Biochemist: The target is the PRC-barrel domain-containing protein from Janibacter.
Target sequence: MPDPLATARRYLGRPVRTRRGVLLGRVSDVLSDAESRDPQWLVVRLRGVVPRHRPLPLQLVLEEEHALVAPISADVLRSAPVATVATDLRSSQEMSWRRYWSLAW
Starting antibody, heavy chain (HC) and light chain (LC), each numbered sequentially from its first residue: VH: QVQLVQSGAEVRKPGASVTVSCKTSGYTFLEYLIVWVRQAPGQGLEWMGVINPSHGPTYFAQKFKGRVTLTRDTSTSTVFMELSSLRSDDTAIYYCARVDIPESDGYYIFIIDFWGQGTLVTVSS VL: DIVMTQSPLSLPVTPGEAASISCRSSQSLLSSYVVYSYDWYLQKPGQSPQLLIYLGSTRYTGVPHRFSGSGSGTEFTLKISRVEAEDVGVYYCMQRWDGVTFGQGTKVEIK

Computed backbone of the complex, before any changes:
């Protein structure tokens, strides 16, 4: 089973960029499946004074040297559903997020 | 140039396990996903699962859940597929392939662009 | 699971003539972004599959313009305007709307 502290150290606070190098924000939370405890989503706090938090599917986040890379434009992430603070991922919330990005897996 | 070079052919008895490796070169390993697809003799293509080498999350077709494990070694840019509890109908050529995810507006685009040469796994009693 | 059904399963052709391959999905593959979540692959004899068309109609880099893809929510067509000897092999449609599934394949061969 994934270690929550190891997961937090791996992701929290890390910058997230587009493939073109545009800084989107920083990881503010990691949401895990309630049963498996596997991390499934990153919550990204977007750049700006107003705190805005958006969910990003971990399985589609890439890595480049010292940054996490999201293969989507900044506008797409800003328009994504708002991520609420939660310990475990709820199925209805996850379905809404999956529909937004039209995820096949 | 992008290459995915797979390990050699394997023969197993029913009930055993097999591991196929997929060594990549010519691109940045952590910037792409790897999928596994198999093809039984004289049959079509069947998707098995996908791994993100950056994070290790994997997704599997329902048929393979519980029997397939995908792992990677980032120091060697290699992905591994292990299939357990083998049956005779697991006899197939197993392919790894690279998935590019170009930046997009509002949806994810997946391009499966480079394939390994295939690895024949034969399961016979 | 989304079932992808190809027809015909075997397609003998004369070089220089057009060929058409159909694929039907058990449910719509059209997203709210008006994007088609299906692709076409060719597997030449003795080779690994290669990508021809993605997102329904976009040719992958280096794919000849004689290949074109079209379709609507559940019905998709790959056309080869003038078949050449190098086009022989098995053609697969693949959906990636919900999971990933392939059609059965259409074997194109010279008669």
């Amino acid at each position: 089973m994934p270690d929550p502290l190891a997961t937090a150290r791996r992701y929290l606070g890390r910058p997230v960029r587009t493939r073109r190098g545009v800084l989107l924000g920083r990881v503010s939370d990691v949401l895990s499946d309630a049963e498996s405890r596997d991390p499934q989503w990153l919550v990204v706090r977007l750049r700006g004074v107003v705190p805005r938090h958006r969910p990003l599917p971990l399985q589609l986040v890439l890595e480049e040297e010292h940054a996490l890379v999201a293969p989507i434009s900044a506008d797409v992430l800003r328009s994504a559903p708002v991520a609420t603070v939660a310990t475990d991922l709820r199925s209805s919330q996850e379905m809404s997020w999956r529909r937004y990005w039209s995820l096949a897996w | 140039q992008v290459q995915l070079v797979q390990s050699g052919a394997e023969v197993r008895k029913p009930g055993a396990s097999v591991t196929v490796s997929c060594k990549t070169s010519g691109y940045t390993f952590l910037e792409y996903l790897i999928v596994w697809v198999r093809q039984a003799p004289g049959q079509g293509l069947e998707w098995m699962g996908v791994i993100n080498p950056s994070h290790g999350p994997t997704y599997f077709a329902q048929k393979f859940k519980g029997r397939v494990t995908l792992t990677r070694d980032t120091s060697t840019s290699t992905v591994f597929m292990e299939l357990s509890s083998l049956r005779s109908d697991d006899t197939a050529i197993y392919y790894c392939a690279r998935v590019d995810i170009p930046e997009s507006d509002g949806y994810y685009i997946f391009i499966i662009d480079f394939w390994g040469q295939g690895t024949l796994v034969t399961v016979s009693s | 699971d989304i079932v992808m059904t190809q027809s015909p399963l075997s397609l003998p052709v004369t070089p220089g003539e057009a060929a058409s391959i159909s694929c039907r999905s058990s449910q719509s593959l059209l997203s709210s972004y008006v994007v088609y979540s299906y692709d076409w692959y060719l597997q030449k004899p003795g080779q690994s599959p290669q990508l021809l068309i993605y997102l329904g109609s976009t040719r992958y880099t280096g794919v000849p313009h004689r290949f074109s893809g079209s379709g609507s929510g559940t019905e998709f067509t790959l056309k080869i305007s003038r078949v050449e000897a190098e086009d022989v092999g098995v053609y697969y449609c693949m959906q990636r709307w919900d999971g990933v599934t392939f059609g059965q394949g259409t074997k194109v061969e010279i008669k």
No structure or verdict here is measured: each call on binding is computed, from how a structure prediction model scored the interface. First mutant: HC E31R + L33Q, both in CDR-H1. Could you give me your verdict: a help, a hindrance, or neither for binding the target?

Structural biologist: A hindrance, and a large one by prediction. In the reference, HC Glu31 forms a salt bridge with target Arg19 but also sits near target Glu64, a like charge. HC Leu33 lies lightly against target Gln59, Leu60, Leu62 and Trp105. Neither new side chain is placed with confidence, so the contacts can't say which change does the harm. Putting a polar Gln in a largely apolar spot is one plausible cause.

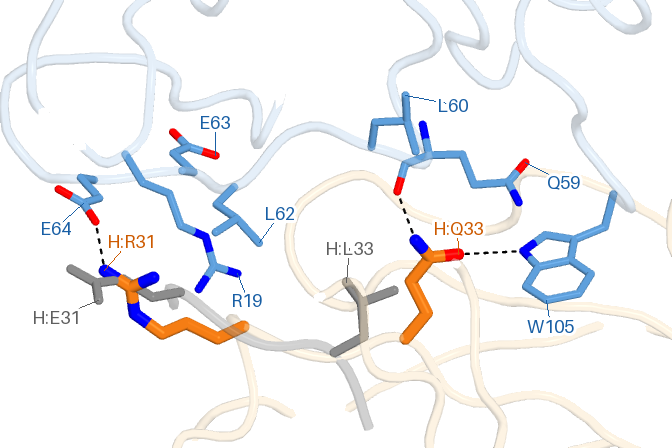
HC E31R and L33Q near target Arg19, Gln59, Leu60, Leu62, Glu63, Glu64 and Trp105, with the old side chains gray, the new ones orange and the target's residues blue. In every panel, a dashed line is a polar contact in that particular model; some don't hold up in repeat predictions, and the text doesn't count them.

Biochemist: Keep those two changes and add one in CDR-H3: HC E31R + L33Q + F110V. What's the effect on binding to the target?

Structural biologist: Negative, again with a large predicted loss against the same reference. HC Phe110 packs on target Leu60 and Trp105, and Val offers less surface and no aromatic ring. Still, none of the three new side chains is modelled confidently, so the share owed to F110V stays unknown.

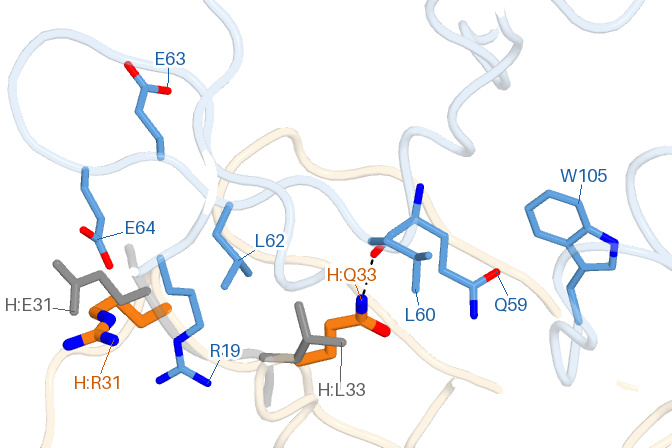
HC E31R and L33Q near target Arg19, Gln59, Leu60, Leu62, Glu63, Glu64 and Trp105.

Biochemist: Now HC E31R without the change at Leu33, joined by LC W97F in CDR-L3. I'm worried that reversing a charge might wreck binding. Should I be?

Structural biologist: No, binding is predicted to improve, so this mutant becomes the reference. HC Arg31 gives up Glu31's salt bridge with target Arg19 and forms one with target Glu64 instead, while its backbone hydrogen-bonds to Arg19. Replacing a like-charge neighbor with an opposite-charge pair probably helps. LC Phe97, like Trp97 before it, only grazes the target, near Leu103 and Ala104. The two changes came together, so the credit isn't settled.

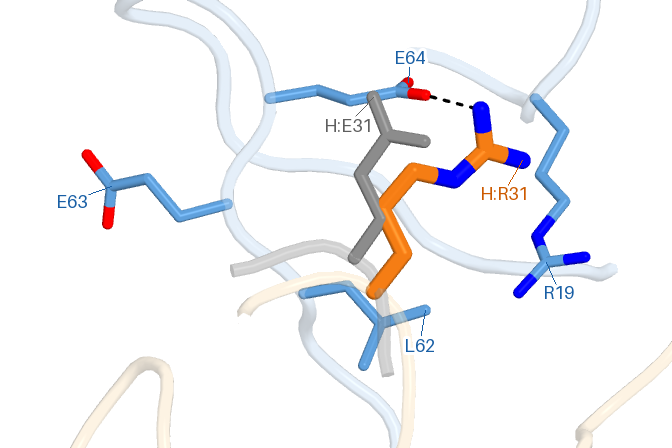
HC E31R near target Arg19, Leu62, Glu63 and Glu64.

Biochemist: Judge the HC S54W + D105Q, LC D98F mutant, with changes in CDR-H2, CDR-H3 and CDR-L3: does binding to the target drop?

Structural biologist: Yes, it is expected to drop. HC Ser54 hydrogen-bonds through its backbone to target Arg10 and through its side chain to the backbone of target Glu63. Trp54 loses both, though it packs on target Val61, Leu62, Glu63 and Leu68. Backbone hydrogen bonds from HC Ser104 to target Pro71 and from LC Gly99 to target Ala104 also vanish. The bulk of Trp may cost more than its added packing returns, but three changes are mixed here.

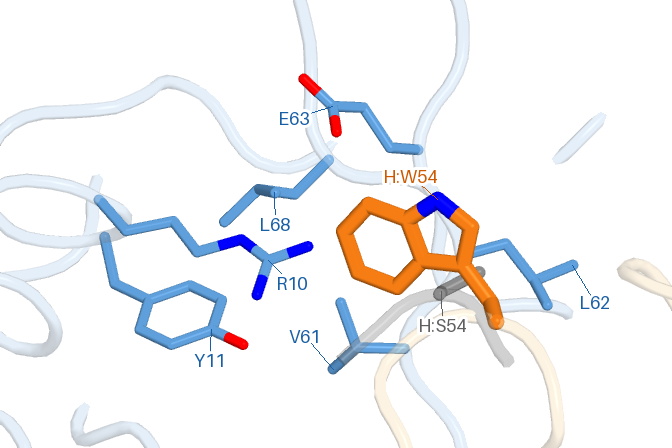
HC S54W near target Arg10, Tyr11, Val61, Leu62, Glu63 and Leu68.

Biochemist: Next is HC Y32W + D100S, in CDR-H1 and CDR-H3. Does it make this binder a better binder?

Structural biologist: No, a much worse one by prediction. HC Asp100 forms a salt bridge with target Arg19, and Ser has no charge to replace it. HC Tyr32 only brushes target Leu62. Losing the charge pair is the likelier cause, but neither new residue is confidently placed.

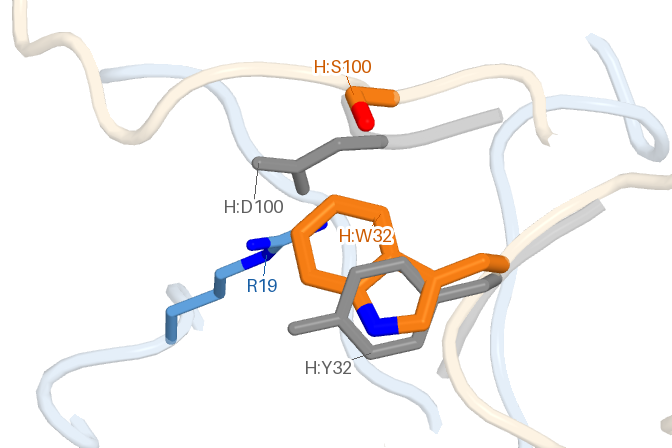
HC Y32W and D100S near target Arg19.

Biochemist: HC S54W returns, this time with F110M. Would you expect it to loosen this binder's hold on the target?

Structural biologist: Yes, the hold is predicted to loosen. Trp54 now keeps the backbone hydrogen bond to target Arg10 and packs on Glu63 and Leu68, but Ser54's side-chain hydrogen bond to the Glu63 backbone is gone. HC Met110 still packs on target Trp105, as Phe110 did. Trp54 appears in both losing mutants, which makes it suspect, though it has not been tried alone.

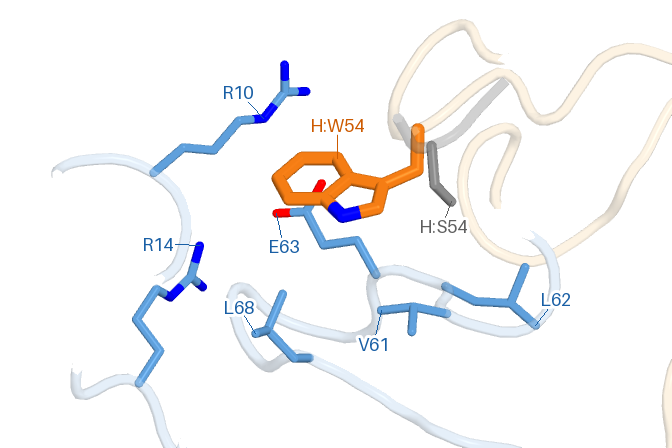
HC S54W near target Arg10, Arg14, Val61, Leu62, Glu63 and Leu68.

Biochemist: Your verdict on HC N52G + Y59H, both in CDR-H2, with LC Y33I in CDR-L1: a help, a hindrance, or neither?

Structural biologist: A hindrance, by prediction. HC Asn52 uses its side chain to hydrogen-bond the backbone of target Leu58, Gln59 and Val61. Gly has no side chain, and no steady contact remains. HC His59 still reaches target Gln59 and Trp105, and LC Ile33 packs on target Tyr100. The emptied position 52 is the clearest loss, though not an isolated one.

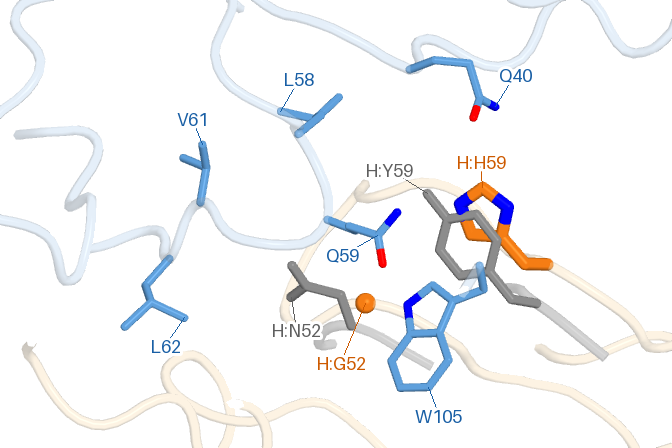
HC Y59H and N52G near target Gln40, Leu58, Gln59, Val61, Leu62 and Trp105.

Biochemist: What about HC Y107H in CDR-H3 with LC S31T + S32I in CDR-L1? What's the effect on binding?

Structural biologist: Positive, by prediction, and this mutant is the new reference. LC Ser32 had no steady target contact, whereas Ile32 packs on target Arg99 and Tyr100. LC Tyr33 gains a hydrogen bond to the Tyr100 backbone, and LC Thr31 just grazes target Ser102. HC residue 107 touches nothing steadily before or after. The new apolar contact at LC 32 is the likeliest source of the gain, but the three changes weren't separated.

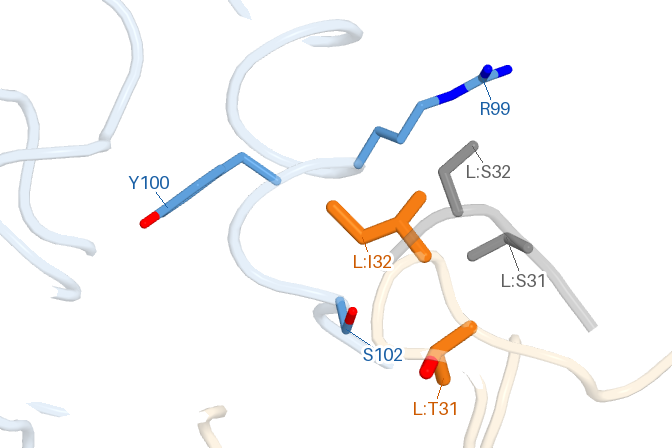
LC S32I and S31T near target Arg99, Tyr100 and Ser102.

Biochemist: I'm worried HC L33Q + F110V with LC V100P might wreck binding. Should I be?

Structural biologist: Yes, binding is predicted to worsen. HC Gln33 finds hydrogen bonds to the target's Gln59 backbone and to Trp105, while HC Val110 and LC Pro100 both still pack on Trp105. The contact list looks healthy, so it doesn't explain the loss. Burying a polar Gln may carry a cost that those bonds don't repay.

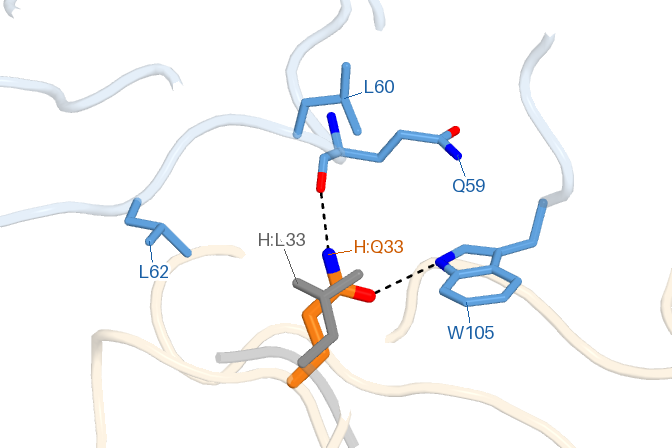
HC L33Q near target Gln59, Leu60, Leu62 and Trp105.

Biochemist: Judge HC L33Q + H55N with LC D98N, in CDR-H1, CDR-H2 and CDR-L3: does binding drop?

Structural biologist: Yes, the models have it dropping. HC His55 hydrogen-bonds to target Arg10 and Tyr11 and packs on Tyr11, Leu58, Val61, Leu62 and Glu63. Asn55 hydrogen-bonds to the backbone of Leu58 and Val61 but packs only on Glu63. The smaller side chain probably covers too little, with Gln33 as a second suspect. LC residue 98 grazes target Ala104 either way.

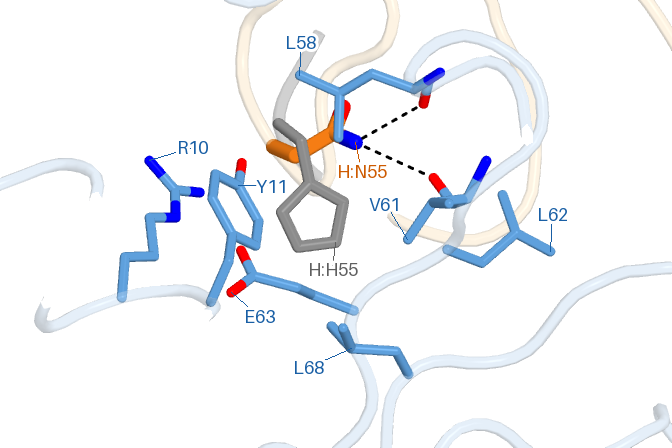
HC H55N near target Arg10, Tyr11, Leu58, Val61, Leu62, Glu63 and Leu68.

Biochemist: Take HC L33Q + F110V with the light chain left alone. Does that make a better binder?

Structural biologist: No, a worse one, by prediction. So restoring LC Val100 doesn't rescue this pair. Gln33 again hydrogen-bonds to the target's Gln59 backbone, and Val110 keeps its packing on Trp105, but HC Glu103 loses its hydrogen bond to the Arg19 backbone. Val's smaller surface may weaken the grip on Trp105, though Gln33 could equally be at fault.

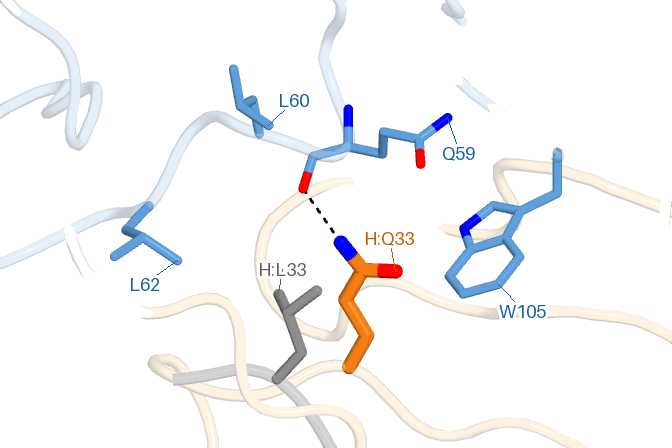
HC L33Q near target Gln59, Leu60, Leu62 and Trp105.

Biochemist: Would you expect HC H55N + Y59M + D105S, in CDR-H2 and CDR-H3, to loosen the hold on the target?

Structural biologist: Yes, it is predicted to loosen. Asn55 is left packing only on target Glu63. HC Tyr59 hydrogen-bonds to target Gln40 and Gln59. Met59 keeps the packing on Gln59 and Trp105 but can't make those bonds. Lost polar contacts at 55 and 59 fit the result, while HC Ser105 grazes the same target residues as Asp105.

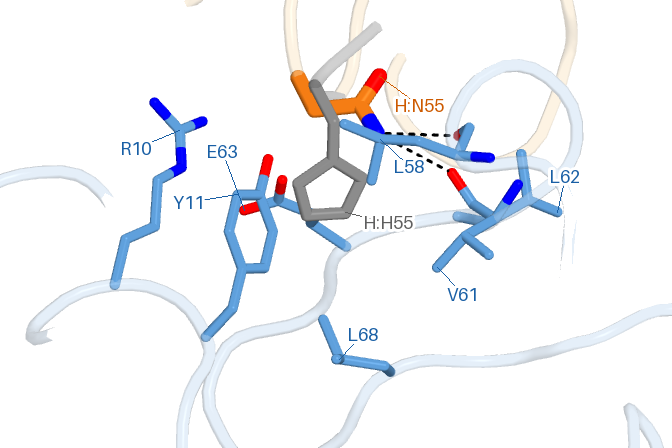
HC H55N near target Arg10, Tyr11, Leu58, Val61, Leu62, Glu63 and Leu68.

Biochemist: And HC L33Q + H55N as a bare pair: a help, a hindrance, or neither?

Structural biologist: A hindrance, and a large one by prediction. Asn55 packs on target Tyr11 and Leu58 but makes none of His55's hydrogen bonds. Gln33 keeps its bond to the Gln59 backbone, yet HC Arg31 no longer packs on Glu64. Losing His55's polar reach is a fair explanation. The same pair did less damage alongside LC D98N, and the contacts don't show why.

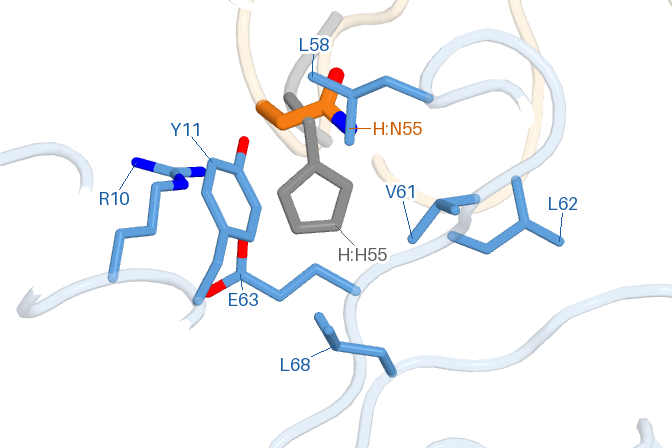
HC H55N near target Arg10, Tyr11, Leu58, Val61, Leu62, Glu63 and Leu68.

Biochemist: What's the effect of HC H55I + G56V in CDR-H2, plus LC G99V in CDR-L3?

Structural biologist: Negative, by prediction. Ile55 packs on target Leu58 alone and, being apolar, can't hydrogen-bond to Arg10 or Tyr11 as His55 does. LC Val99 keeps the backbone hydrogen bond to target Ala104, and HC Val56 barely meets the target. That points toward position 55, without proving it.

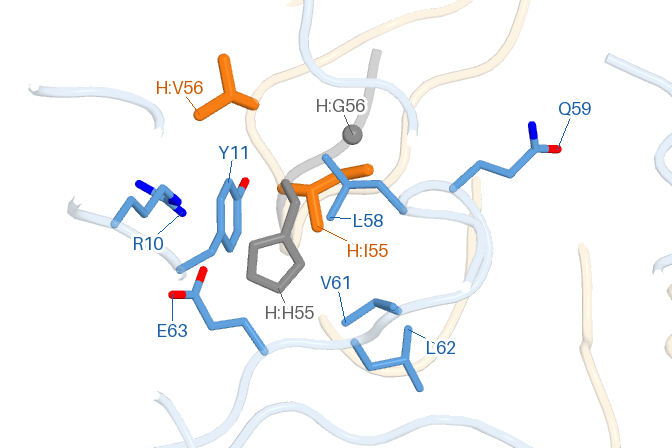
HC H55I and G56V near target Arg10, Tyr11, Leu58, Gln59, Val61, Leu62 and Glu63.

Biochemist: I'm worried HC R31Y + P102W with LC D98W might wreck binding. Should I be?

Structural biologist: Yes, a large loss is predicted. HC Tyr31 hydrogen-bonds to target Glu64 and packs on Leu62, but it is uncharged, so Arg31's salt bridge with Glu64 is gone. The salt bridge between HC Asp100 and target Arg19 disappears too. Losing charge pairs probably hurts, though two added Trp residues cloud the picture.

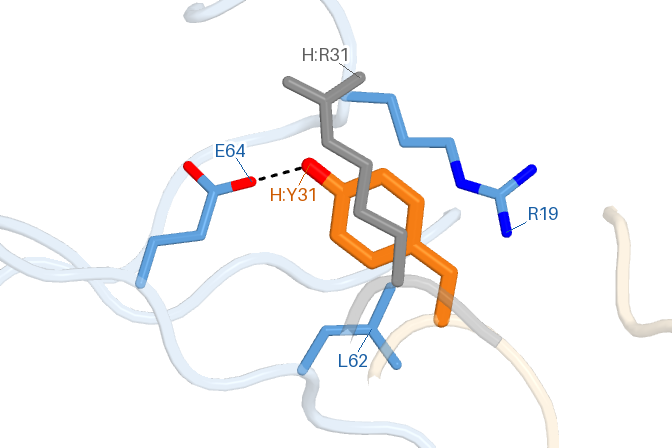
HC R31Y near target Arg19, Leu62 and Glu64.

Biochemist: Judge HC S54P + Y59L with LC D98E: does binding to the target drop?

Structural biologist: Yes, a drop is predicted. Pro54 keeps the backbone hydrogen bond to target Arg10 but loses Ser54's side-chain bond to the Glu63 backbone. Leu59 still packs on Trp105, without Tyr59's hydrogen bonds to Gln40 and Gln59. Two polar side chains became apolar, which likely matters.

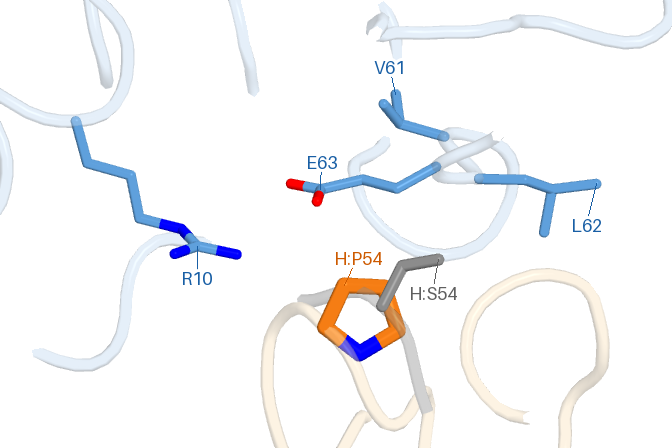
HC S54P near target Arg10, Val61, Leu62 and Glu63.

Biochemist: HC I101V in CDR-H3 with LC F97P in CDR-L3: does it make a better binder?

Structural biologist: No, a far worse one by prediction. HC Val101 still packs on target Pro71 and even gains a backbone hydrogen bond to Arg19. On the light chain, Ile32 stops packing on Arg99 and Tyr33 loses its bond to the Tyr100 backbone. Pro97 may stiffen the loop, but the direct contacts don't settle the cause.

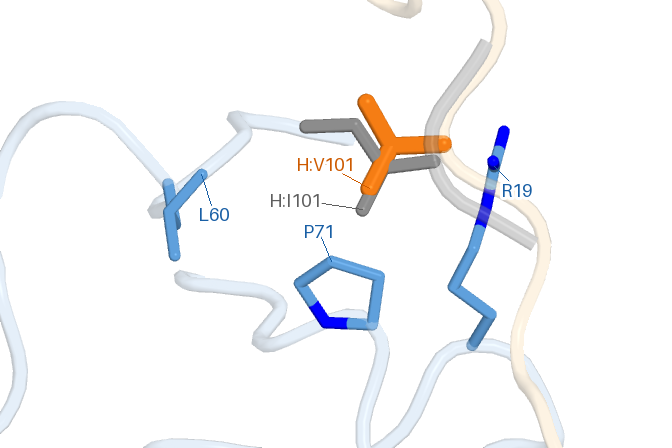
HC I101V near target Arg19, Leu60 and Pro71.

Biochemist: Which design stands as the best overall, then?

Structural biologist: The mutant that brought in HC Y107H with LC S31T + S32I, on top of HC E31R and LC W97F. It is predicted to bind far better than the start, with moderate confidence in the interface.
Best design: VH: QVQLVQSGAEVRKPGASVTVSCKTSGYTFLRYLIVWVRQAPGQGLEWMGVINPSHGPTYFAQKFKGRVTLTRDTSTSTVFMELSSLRSDDTAIYYCARVDIPESDGHYIFIIDFWGQGTLVTVSS VL: DIVMTQSPLSLPVTPGEAASISCRSSQSLLTIYVVYSYDWYLQKPGQSPQLLIYLGSTRYTGVPHRFSGSGSGTEFTLKISRVEAEDVGVYYCMQRFDGVTFGQGTKVEIK

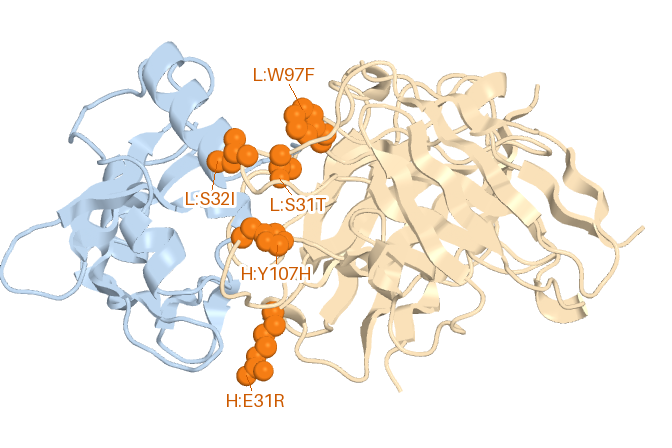
The whole final complex, target pale blue and binder pale orange, with the side chains that differ from the start as orange spheres.

Biochemist: So what does this target want from a binder?

Structural biologist: The predictions favor charges matched to its surface: HC Arg31 facing target Glu64, and HC Asp100 facing Arg19. In CDR-H2 they favor side chains that can hydrogen-bond: Asn52, a small Ser54, His55 and Tyr59. Trp and Pro at 54, Asn and Ile at 55, and His, Met and Leu at 59 all sit in losing mutants.

Target Trp105 wants apolar cover, from HC Val35, Trp47, Val50 and Phe110 and from LC Val100. Keep HC Leu33 as well: Gln there loses every time, even when it gains hydrogen bonds. On the light chain, an apolar Ile32 suits target Arg99 and Tyr100, and Gly99 supplies a backbone bond to Ala104.

Avoid uncharged replacements at HC 31 and 100, and be wary of Pro at LC 97. Most of these changes were tried in company, so treat each as a lead to test alone.